# Designing a minibinder for a carboxymuconolactone decarboxylase family protein

The target was a bacterial protein of the carboxymuconolactone decarboxylase family.

Target sequence: MSSRIPLPTDPSVPKYGTPVDFAVAAFAAAVVRQRALDPTTTELVRLRCARVHDCRLCQSVRNVEAGEVDESLATQVDHHETSVLSERHRVALRLTDAMILDPSAADEALRADARRLFTETEIAELLLDVVKWSQQKASVALRIEVAPREGLSELSFDADGQARVGGAL

Starting binder sequence: HDDDDDDDFDDEEIEKFFKELEELFEKYNGKDDISFHIFVQYERQQFKKAMKNPDAREFFKIAYKKMREIFEEAFEEIEKKIKKMKQ

A model of the two together, with the target as the first chain:
């Protein structure tokens, strides 16, 4: 798979070097700063998005704040409806799929479950997280989202919500 | 009465928002950065799918209303970064 544009050698450098890169980063950071949703749910949603979008970089990182998400749990996102994940996590991933794949799947039963299991603020953040991670579809289309190494890497977010890909896990 | 009624972010306002967002980023990014085009068109498509089901539509509007608020708050940061890049 080849890139349609030159790749930066430093994954922390904006991929296109334009003002739009900063606008997208500012949006992503603002979503991270919401922090109503717990880190475990946020990471499971992120990993489901990474799988659905087939983002190599996104699949290669793990959020250090979501220590409960080991590789055994991480793999559950592929079959989340029949998984050992909690009801709260399974509903979050059904909402993720509805937002990414087919919004008609957000039927009355799912919406009722979501409102029972999450506050309105948590629902808003969850859906915004899905929108934020969907920005990776452009990177995948251009084939520029390369993992920094063959193994897993740390993902962290600073106080402003800026993402950092760190060392090997 | 006041502007609280503007919190009713209807379908036409959401579609206008996505169109304005695309136009704004084309102004600053040009047509050469197709990655942002793909992102905006993908989100418009997901919005259009949600709008086909009235009950799902109202649920998903929560996210789109908040997305608009976040981008409006972020535009000042965009302006600062553009000014620094020109220095």
């Amino acid at each position: 798979m080849s890139s349609r544009i030159p790749l930066p050698t430093d994954p922390s450098v904006p991929k296109y070097g334009t003002p739009v890169d900063f606008a997208v980063a500012a949006f992503a950071a603002a979503v991270v700063r919401q922090r109503a949703l717990d880190p475990t749910t946020t990471e499971l949603v992120r990993l489901r998005c990474a799988r659905v979008h087939d983002c190599r970089l996104c699949q290669s990182v793990r959020n250090v704040e979501a220590g409960e998400v080991d590789e055994s749990l991480a793999t559950q996102v592929d079959h989340h409806e029949t998984s050992v994940l909690s009801e709260r996590h399974r509903v979050a991933l059904r909402l993720t799929d509805a937002m990414i794949l087919d919004p008609s799947a957000a039927d009355e039963a799912l919406r009722a479950d979501a409102r029972r299991l999450f506050t309105e603020t948590e629902i808003a953040e969850l859906l915004l997280d899905v929108v934020k991670w969907s920005q990776q579809k452009a990177s995948v289309a251009l084939r520029i989202e390369v993992a920094p190494r063959e193994g897993l890497s740390e993902l962290s977010f600073d106080a402003d919500g800026q993402a950092r890909v760190g060392g090997a896990l | 009465h006041d502007d609280d009624d503007d919190d009713d972010f209807d379908d036409e306002e959401i579609e206008k928002f996505f169109k304005e967002l695309e136009e704004l980023f084309e102004k600053y990014n040009g047509k050469d950065d197709i990655s942002f085009h793909i992102f905006v068109q993908y989100e418009r498509q997901q919005f259009k799918k949600a709008m086909k089901n009235p009950d799902a539509r109202e649920f998903f509007k929560i996210a789109y209303k908040k997305m608009r608020e976040i981008f409006e708050e972020a535009f000042e940061e965009i302006e600062k970064k553009i000014k620094k890049m020109k220095q």

All structures and outcomes below came from a structural model, and are plausible predictions that were not checked by experiment.

## Side chains along the binder's helices

The first mutant combined D55Y, F60L and Y64F in the binder's helix 3. The starting design had no reliable placement on the target, so the old residues had no known partners. By the score, the mutant was inferior. It also lacked a dependable pose, leaving no contacts to explain the decline, and the starting sequence remained the working design.

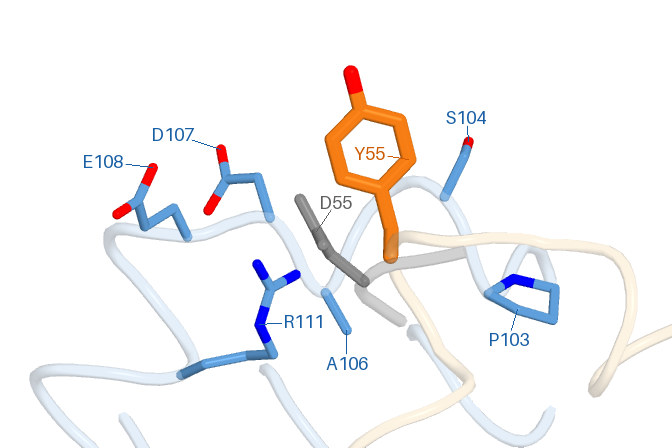
D55Y is shown near target Pro103, Asp107, Glu108 and Arg111, with the old side chain gray, the new one orange and target residues blue, as in all close-ups. Dashes in these pictures mark polar contacts in a single prediction; the text counts only contacts that most of the models share.

Next came Y28R in helix 1, with I62V and K66F in helix 3, again at positions without assigned contacts. This mutant was inferior too, and was set aside. Its placement was just as uncertain, so the cause could not be traced.

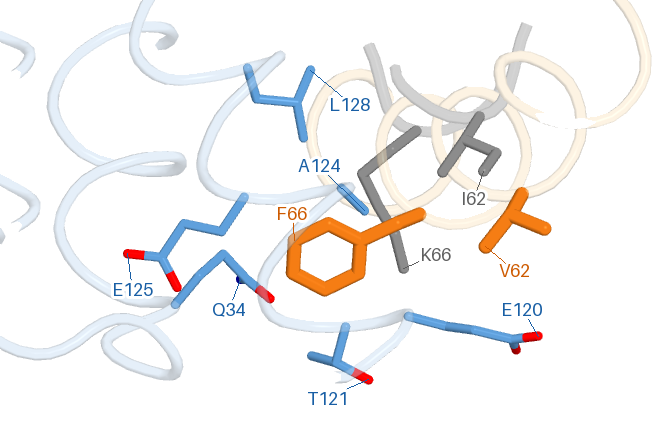
K66F and I62V appear with target Gln34, Glu120, Ala124 and Leu128.

The third mutant carried D33S in the loop before helix 2, and I38F and Y42F within that helix. None of the old residues had an established partner. The mutant was far superior by the score and became the working design. A defined interface appeared: binder Ser33 hydrogen-bonded to target Thr18 and Asp21, Phe38 lay against target Ala138, and Phe42 met target Ile100 and Ser134. Removing a negative charge near target Asp21 may have eased repulsion, while the phenylalanines offered broad nonpolar faces. No single mutation could be credited.

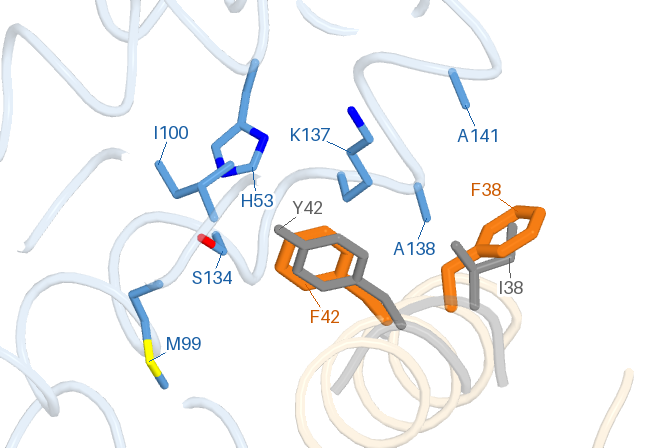
Y42F and I38F are drawn beside target Ile100, Ser134, Lys137 and Ala138.

A63L, F75I and E77V all fell in helix 3. Binder Ala63 had touched target Leu127, whereas Phe75 and Glu77 had no lasting contacts. The result was far inferior, and the working design was kept. The model could no longer place the binder. Isoleucine and valine branch close to the backbone and favor helices less than leucine does, which may have mattered, but the three effects were inseparable.

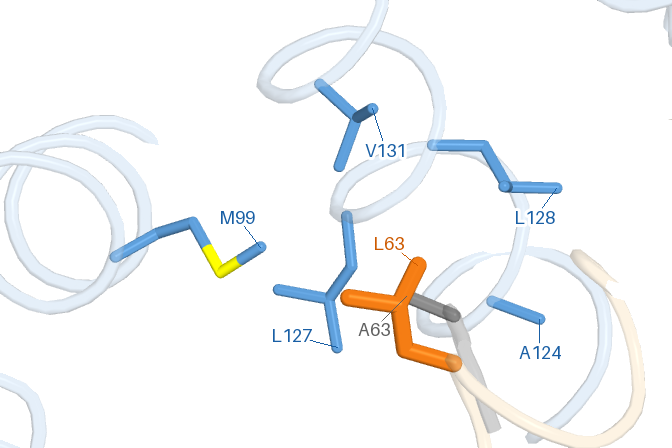
A63L is shown with target Met99, Leu127, Leu128 and Val131.

## The region around target Pro103 and Arg111

D32A, A50E and D55I were tried together. Binder Asp32 had grazed target Thr18, Ala50 had rested on target Pro103, and Asp55 had formed a salt bridge with target Arg111. The score marked this mutant as far inferior, and it was dropped. With no defined pose left, likely causes included the removal of the charge pair and the arrival of a charged glutamate beside a nonpolar proline ring.

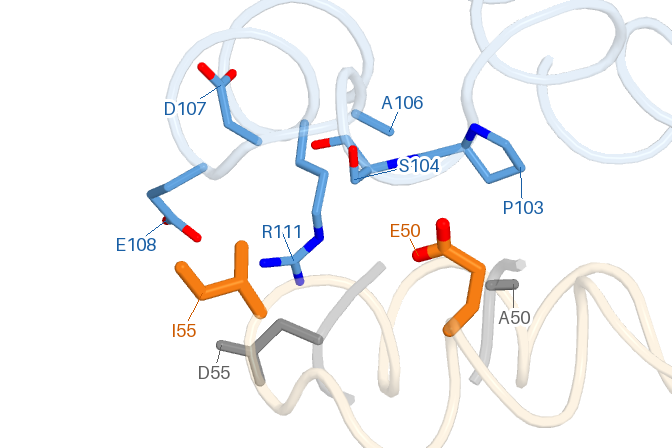
D55I and A50E appear near target Pro103, Ser104, Asp107 and Arg111.

Another mutant combined K49R, Y64W and F71G. Binder Lys49 had hydrogen-bonded to the backbone of target Leu101 and leaned on Pro103. Tyr64 had only brushed target Met99, and Phe71 had covered target Ala23 and Phe27. This combination also proved far inferior and was discarded. The binder lost its placement, plausibly because glycine both removed an aromatic contact and loosened helix 3, although the two larger side chains may have contributed.

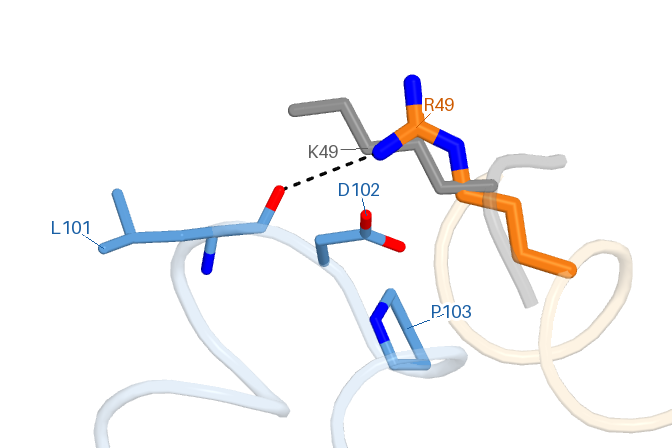
K49R is drawn with target Leu101, Asp102 and Pro103.

S35E, A50S and F60M followed. Binder Ser35 had hydrogen-bonded to target Asp21, Ala50 had touched target Pro103, and Phe60 had spanned target Met99, Pro103, Ala106 and Leu127. The mutant was about level by the score, so the working design stood. Glu35 made only glancing contacts, including target Val24 and Gln135, and Ser50 skimmed target Pro103 and Ser104. Met60 kept all of the ring's partners except Ala106, suggesting that a long, flexible nonpolar chain could fill much the same space. Small gains and losses elsewhere may have balanced out.

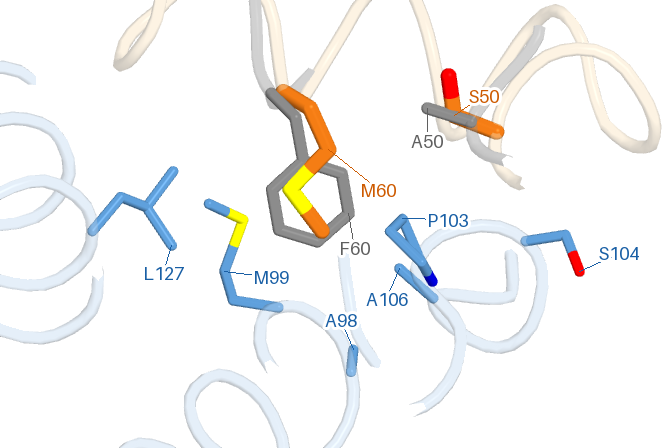
F60M and A50S are shown beside target Met99, Pro103, Ser104 and Leu127.

F60M was then paired with K31R and K52G. Binder Phe60 had the same four partners, Lys31 had no persistent contact, and Lys52 had just reached target Ser104. The mutant was far inferior and was not kept. No reliable pose remained. Since Met60 had been tolerated in the previous mutant, suspicion fell on its companions, especially a glycine that might fray the end of helix 2.

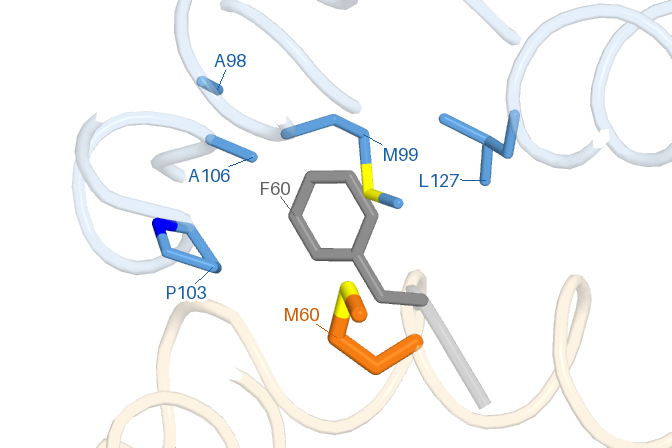
F60M appears with target Met99, Pro103, Ala106 and Leu127.

The next mutant introduced D6Y, F59L and I82V. Binder Asp6 had no regular partner, Phe59 had contacted target Leu95, Arg111, Ala114, Arg115 and Ile123, and Ile82 had touched target Pro19. Superior by the score, this mutant became the working design. Leu59 nestled against target Leu95, Leu110 and Arg111, Val82 still met Pro19, and Tyr6 made no lasting contact. Binder Asn53 and Asp55 gained hydrogen bonds to the backbone of target Ala106 and Glu108, respectively, while Ser35 and Lys49 lost theirs to the target. The smaller leucine may have let the start of helix 3 settle closer, though it was not tested alone.

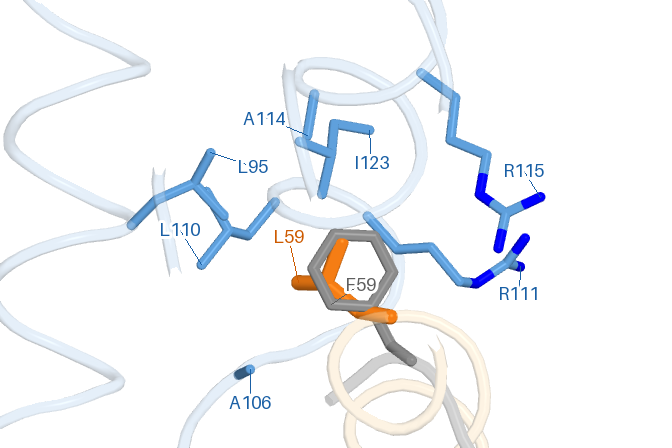
F59L is drawn among target Leu95, Leu110, Arg111, Ala114 and Ile123.

F39A, K49I and F60L altered both contacting helices. Binder Phe39 had lain against target Val131 and Gln135, Lys49 against target Pro103, and Phe60 across the patch around target Met99. The outcome was far inferior, leaving the working design unchanged. The pose became uncertain, perhaps because shrinking two aromatic side chains at once left too little surface to fit the target.

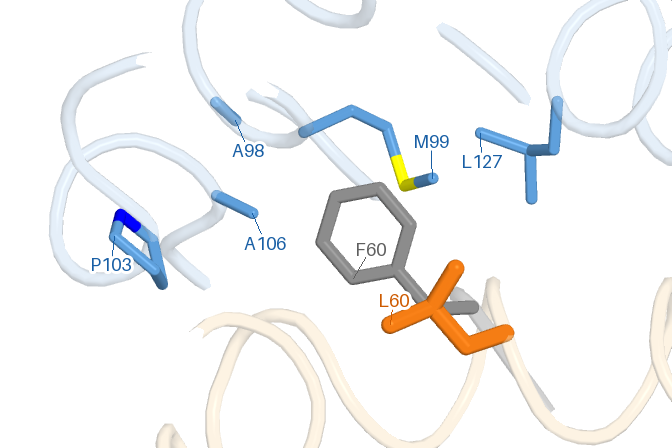
F60L is shown near target Met99, Pro103, Ala106 and Leu127.

## Aromatic and polar contacts of helices 2 and 3

F38M and F42M came with A56E. Binder Phe38 had touched target Ala138, Phe42 had met target Ile100, Ser134 and Lys137, and Ala56 had lightly contacted target Pro103, Ser104 and Ala106. By the score this mutant was far inferior, and it was abandoned. It had no dependable placement. Methionine preserves nonpolar character but lacks a ring's rigid face, and glutamate may have crowded the space that alanine had occupied.

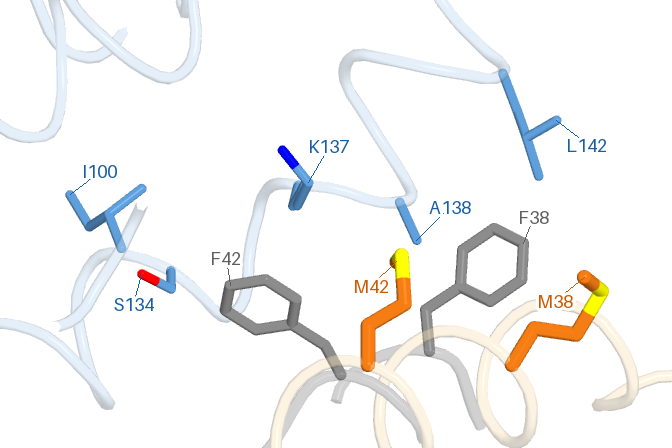
F42M and F38M, laid onto the earlier design's pose, appear with target Ile100, Ser134, Lys137 and Ala138.

D32N, E43Q and L59Q each introduced an amide. Binder Asp32 had grazed target Thr18, Glu43 had rested on target Val131, and Leu59 had contacted target Leu95, Leu110 and Arg111. The mutant came out far inferior and was dropped. Its pose was unresolved. Both residues previously seated at position 59 were nonpolar, so a polar amide beside two target leucines was a reasonable suspect.

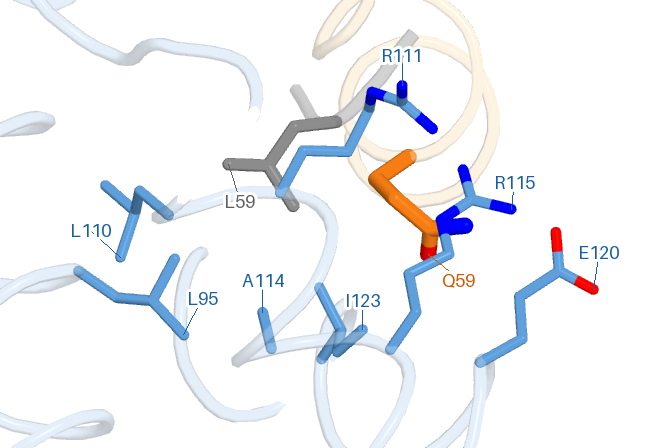
L59Q, overlaid on the earlier design's pose, is drawn with target Leu95, Leu110 and Arg111.

Another set comprised F36M, K49M and F60V. Binder Phe36 had covered target Val20 and Val24, Lys49 had leaned on target Pro103, and Phe60 had reached from target Met99 to Leu127. This mutant, too, was far inferior and was not adopted. The model found no convincing placement. Valine was probably too short to span a patch that phenylalanine and methionine had covered, although the other mutations could share the blame.

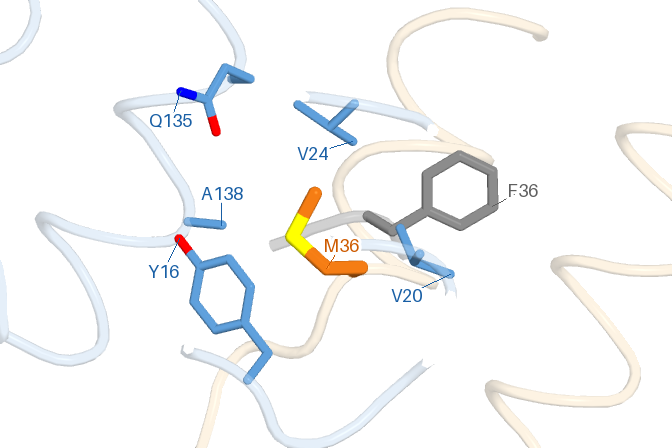
F36M is shown beside target Tyr16, Val20 and Val24.

E43D, D55N and A63V were chemically modest changes. Binder Glu43 had touched target Val131, and Ala63 target Leu127. Asp55 had held both a salt bridge to target Arg111 and a hydrogen bond to the backbone of Glu108. The score placed the mutant far below the working design, which was retained. No clear pose survived. Asparagine resembles aspartate in shape but cannot form a salt bridge, and Asp43 and Val63 may also have suited their helices less well.

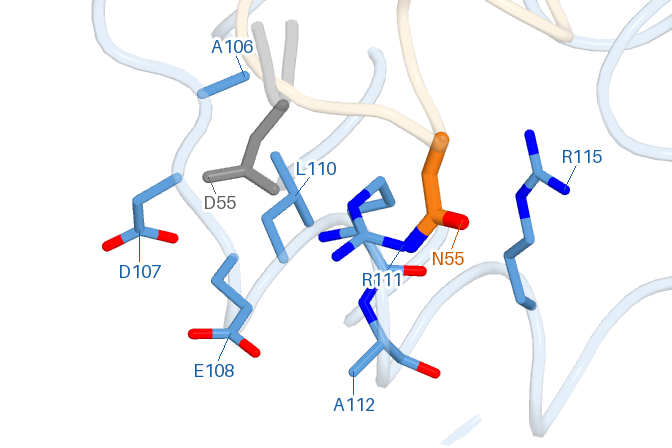
D55N, superimposed on the earlier design's pose, appears near target Asp107, Glu108 and Arg111.

## The surface around target Phe27 and Leu128

K49S, A50Y and I70M were tested together. Binder Lys49 had contacted target Pro103, Ala50 had skimmed target Pro103 and Ser104, and Ile70 had met target Phe27. The mutant was far inferior by the score and was set aside. It lacked a trustworthy pose. A bulky tyrosine may not have fitted where alanine and serine had, though the other mutations were not cleared.

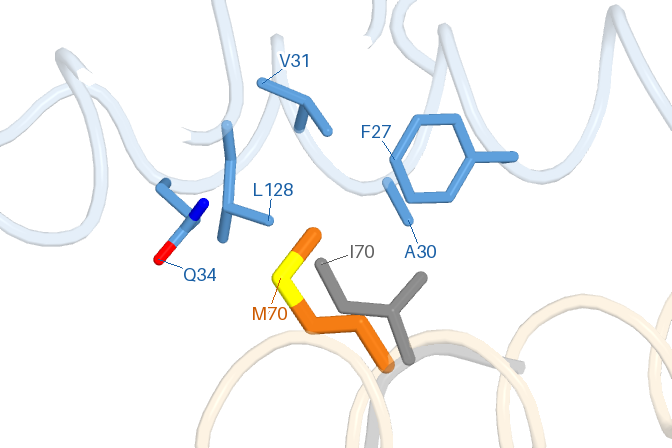
I70M is drawn with target Phe27, Ala30, Gln34 and Leu128.

I34P and S35E, at the start of helix 2, were combined with A63L. Binder Ile34 had brushed target Ala138 and Leu142, Ser35 had made faint contacts including target Asp21 and Gln135, and Ala63 had touched target Leu127. This mutant was superior and became the working design. Pro34 sat against target Tyr16, Ala138 and Leu142, and Glu35 against target Tyr16 and Val24. Leu63 reached target Met99, Leu127, Leu128 and Val131, while binder Lys66 and Ile70 gained contacts with target Gln34.

Proline is well tolerated in a helix's first turn, and leucine appeared to fill a nonpolar hollow. Yet A63L had earlier belonged to a far inferior mutant, and S35E to a neutral one, so their value probably depended on the accompanying residues.

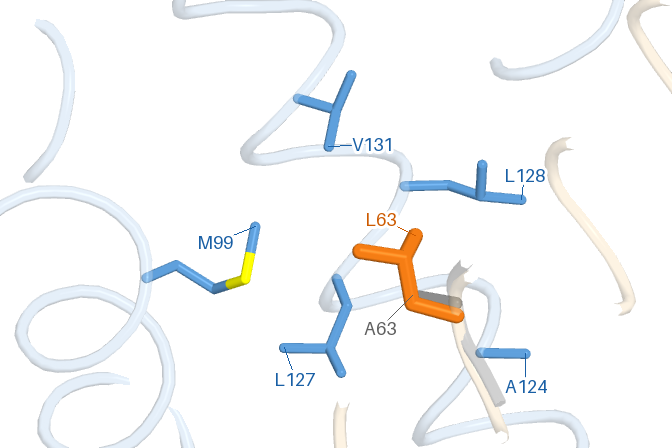
A63L appears among target Met99, Leu127, Leu128 and Val131.

F39M, I70L and K81Y were applied to this design. Binder Phe39 had touched target Val131, Ile70 had contacted target Phe27, Gln34 and Leu128, and Lys81 had no steady partner. By the score the mutant was far inferior, and it was rejected. Its placement was lost even though positions 39 and 70 stayed nonpolar, hinting that side-chain shape mattered at one or both.

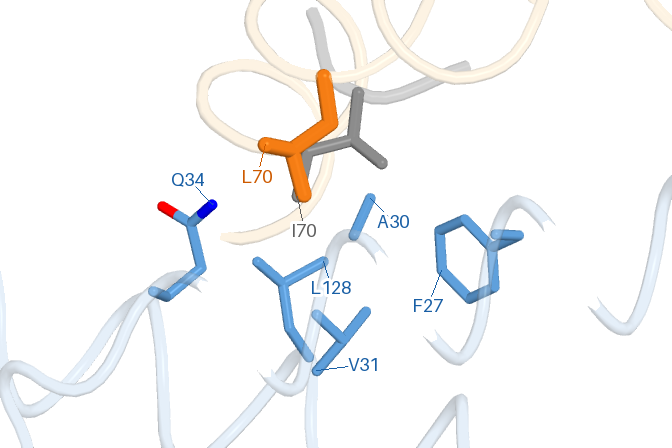
I70L is shown beside target Phe27, Gln34 and Leu128.

## What the target asks of a binder

The best design overall carried D6Y, D33S, I34P, S35E, I38F, Y42F, F59L, A63L and I82V. It was far superior to the start by the score, and its interface was predicted with confidence.

Final binder sequence: HDDDDYDDFDDEEIEKFFKELEELFEKYNGKDSPEFHFFVQFERQQFKKAMKNPDARELFKILYKKMREIFEEAFEEIEKKVKKMKQ

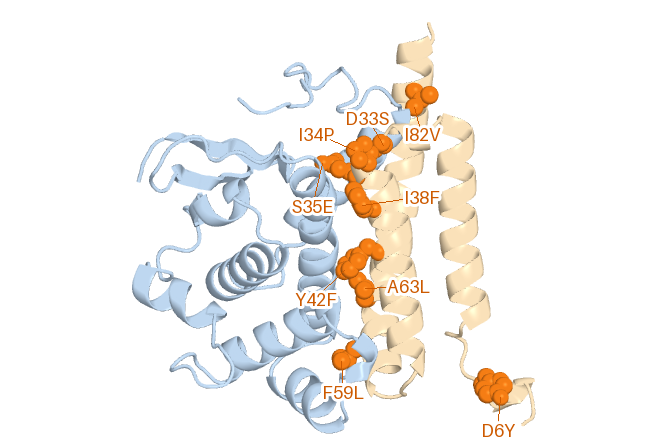
The whole final complex is shown with the target pale blue, the binder pale orange and side chains that differ from the start as orange spheres.

The predictions favored two helices presenting well-fitted nonpolar side chains. On binder helix 2, these were phenylalanines at 38, 39 and 42, facing target Ile100, Val131, Lys137 and Ala138, with Pro34 near target Tyr16. On helix 3, Leu59 met target Leu95, while Leu63 and a large nonpolar residue at 60 covered the area around target Met99. Binder Met67, Ile70 and Phe71 gathered around target Phe27, and Phe75 and Ile78 extended the contact to target Ala23.

The favored polar contacts were salt bridges from binder Asp55 and Glu58 to target Arg111, with Glu58 also reaching Arg115. Binder Gln46 and Asn53 hydrogen-bonded to the target's backbone, and Lys66 to target Gln34.

Because mutations always came in groups, the warnings were tentative. The predictions argued against removing the charge at binder position 55, placing a polar residue at 59, putting bulky or charged residues at 50 and 56, shrinking the contacting aromatics, and introducing glycine into the helices.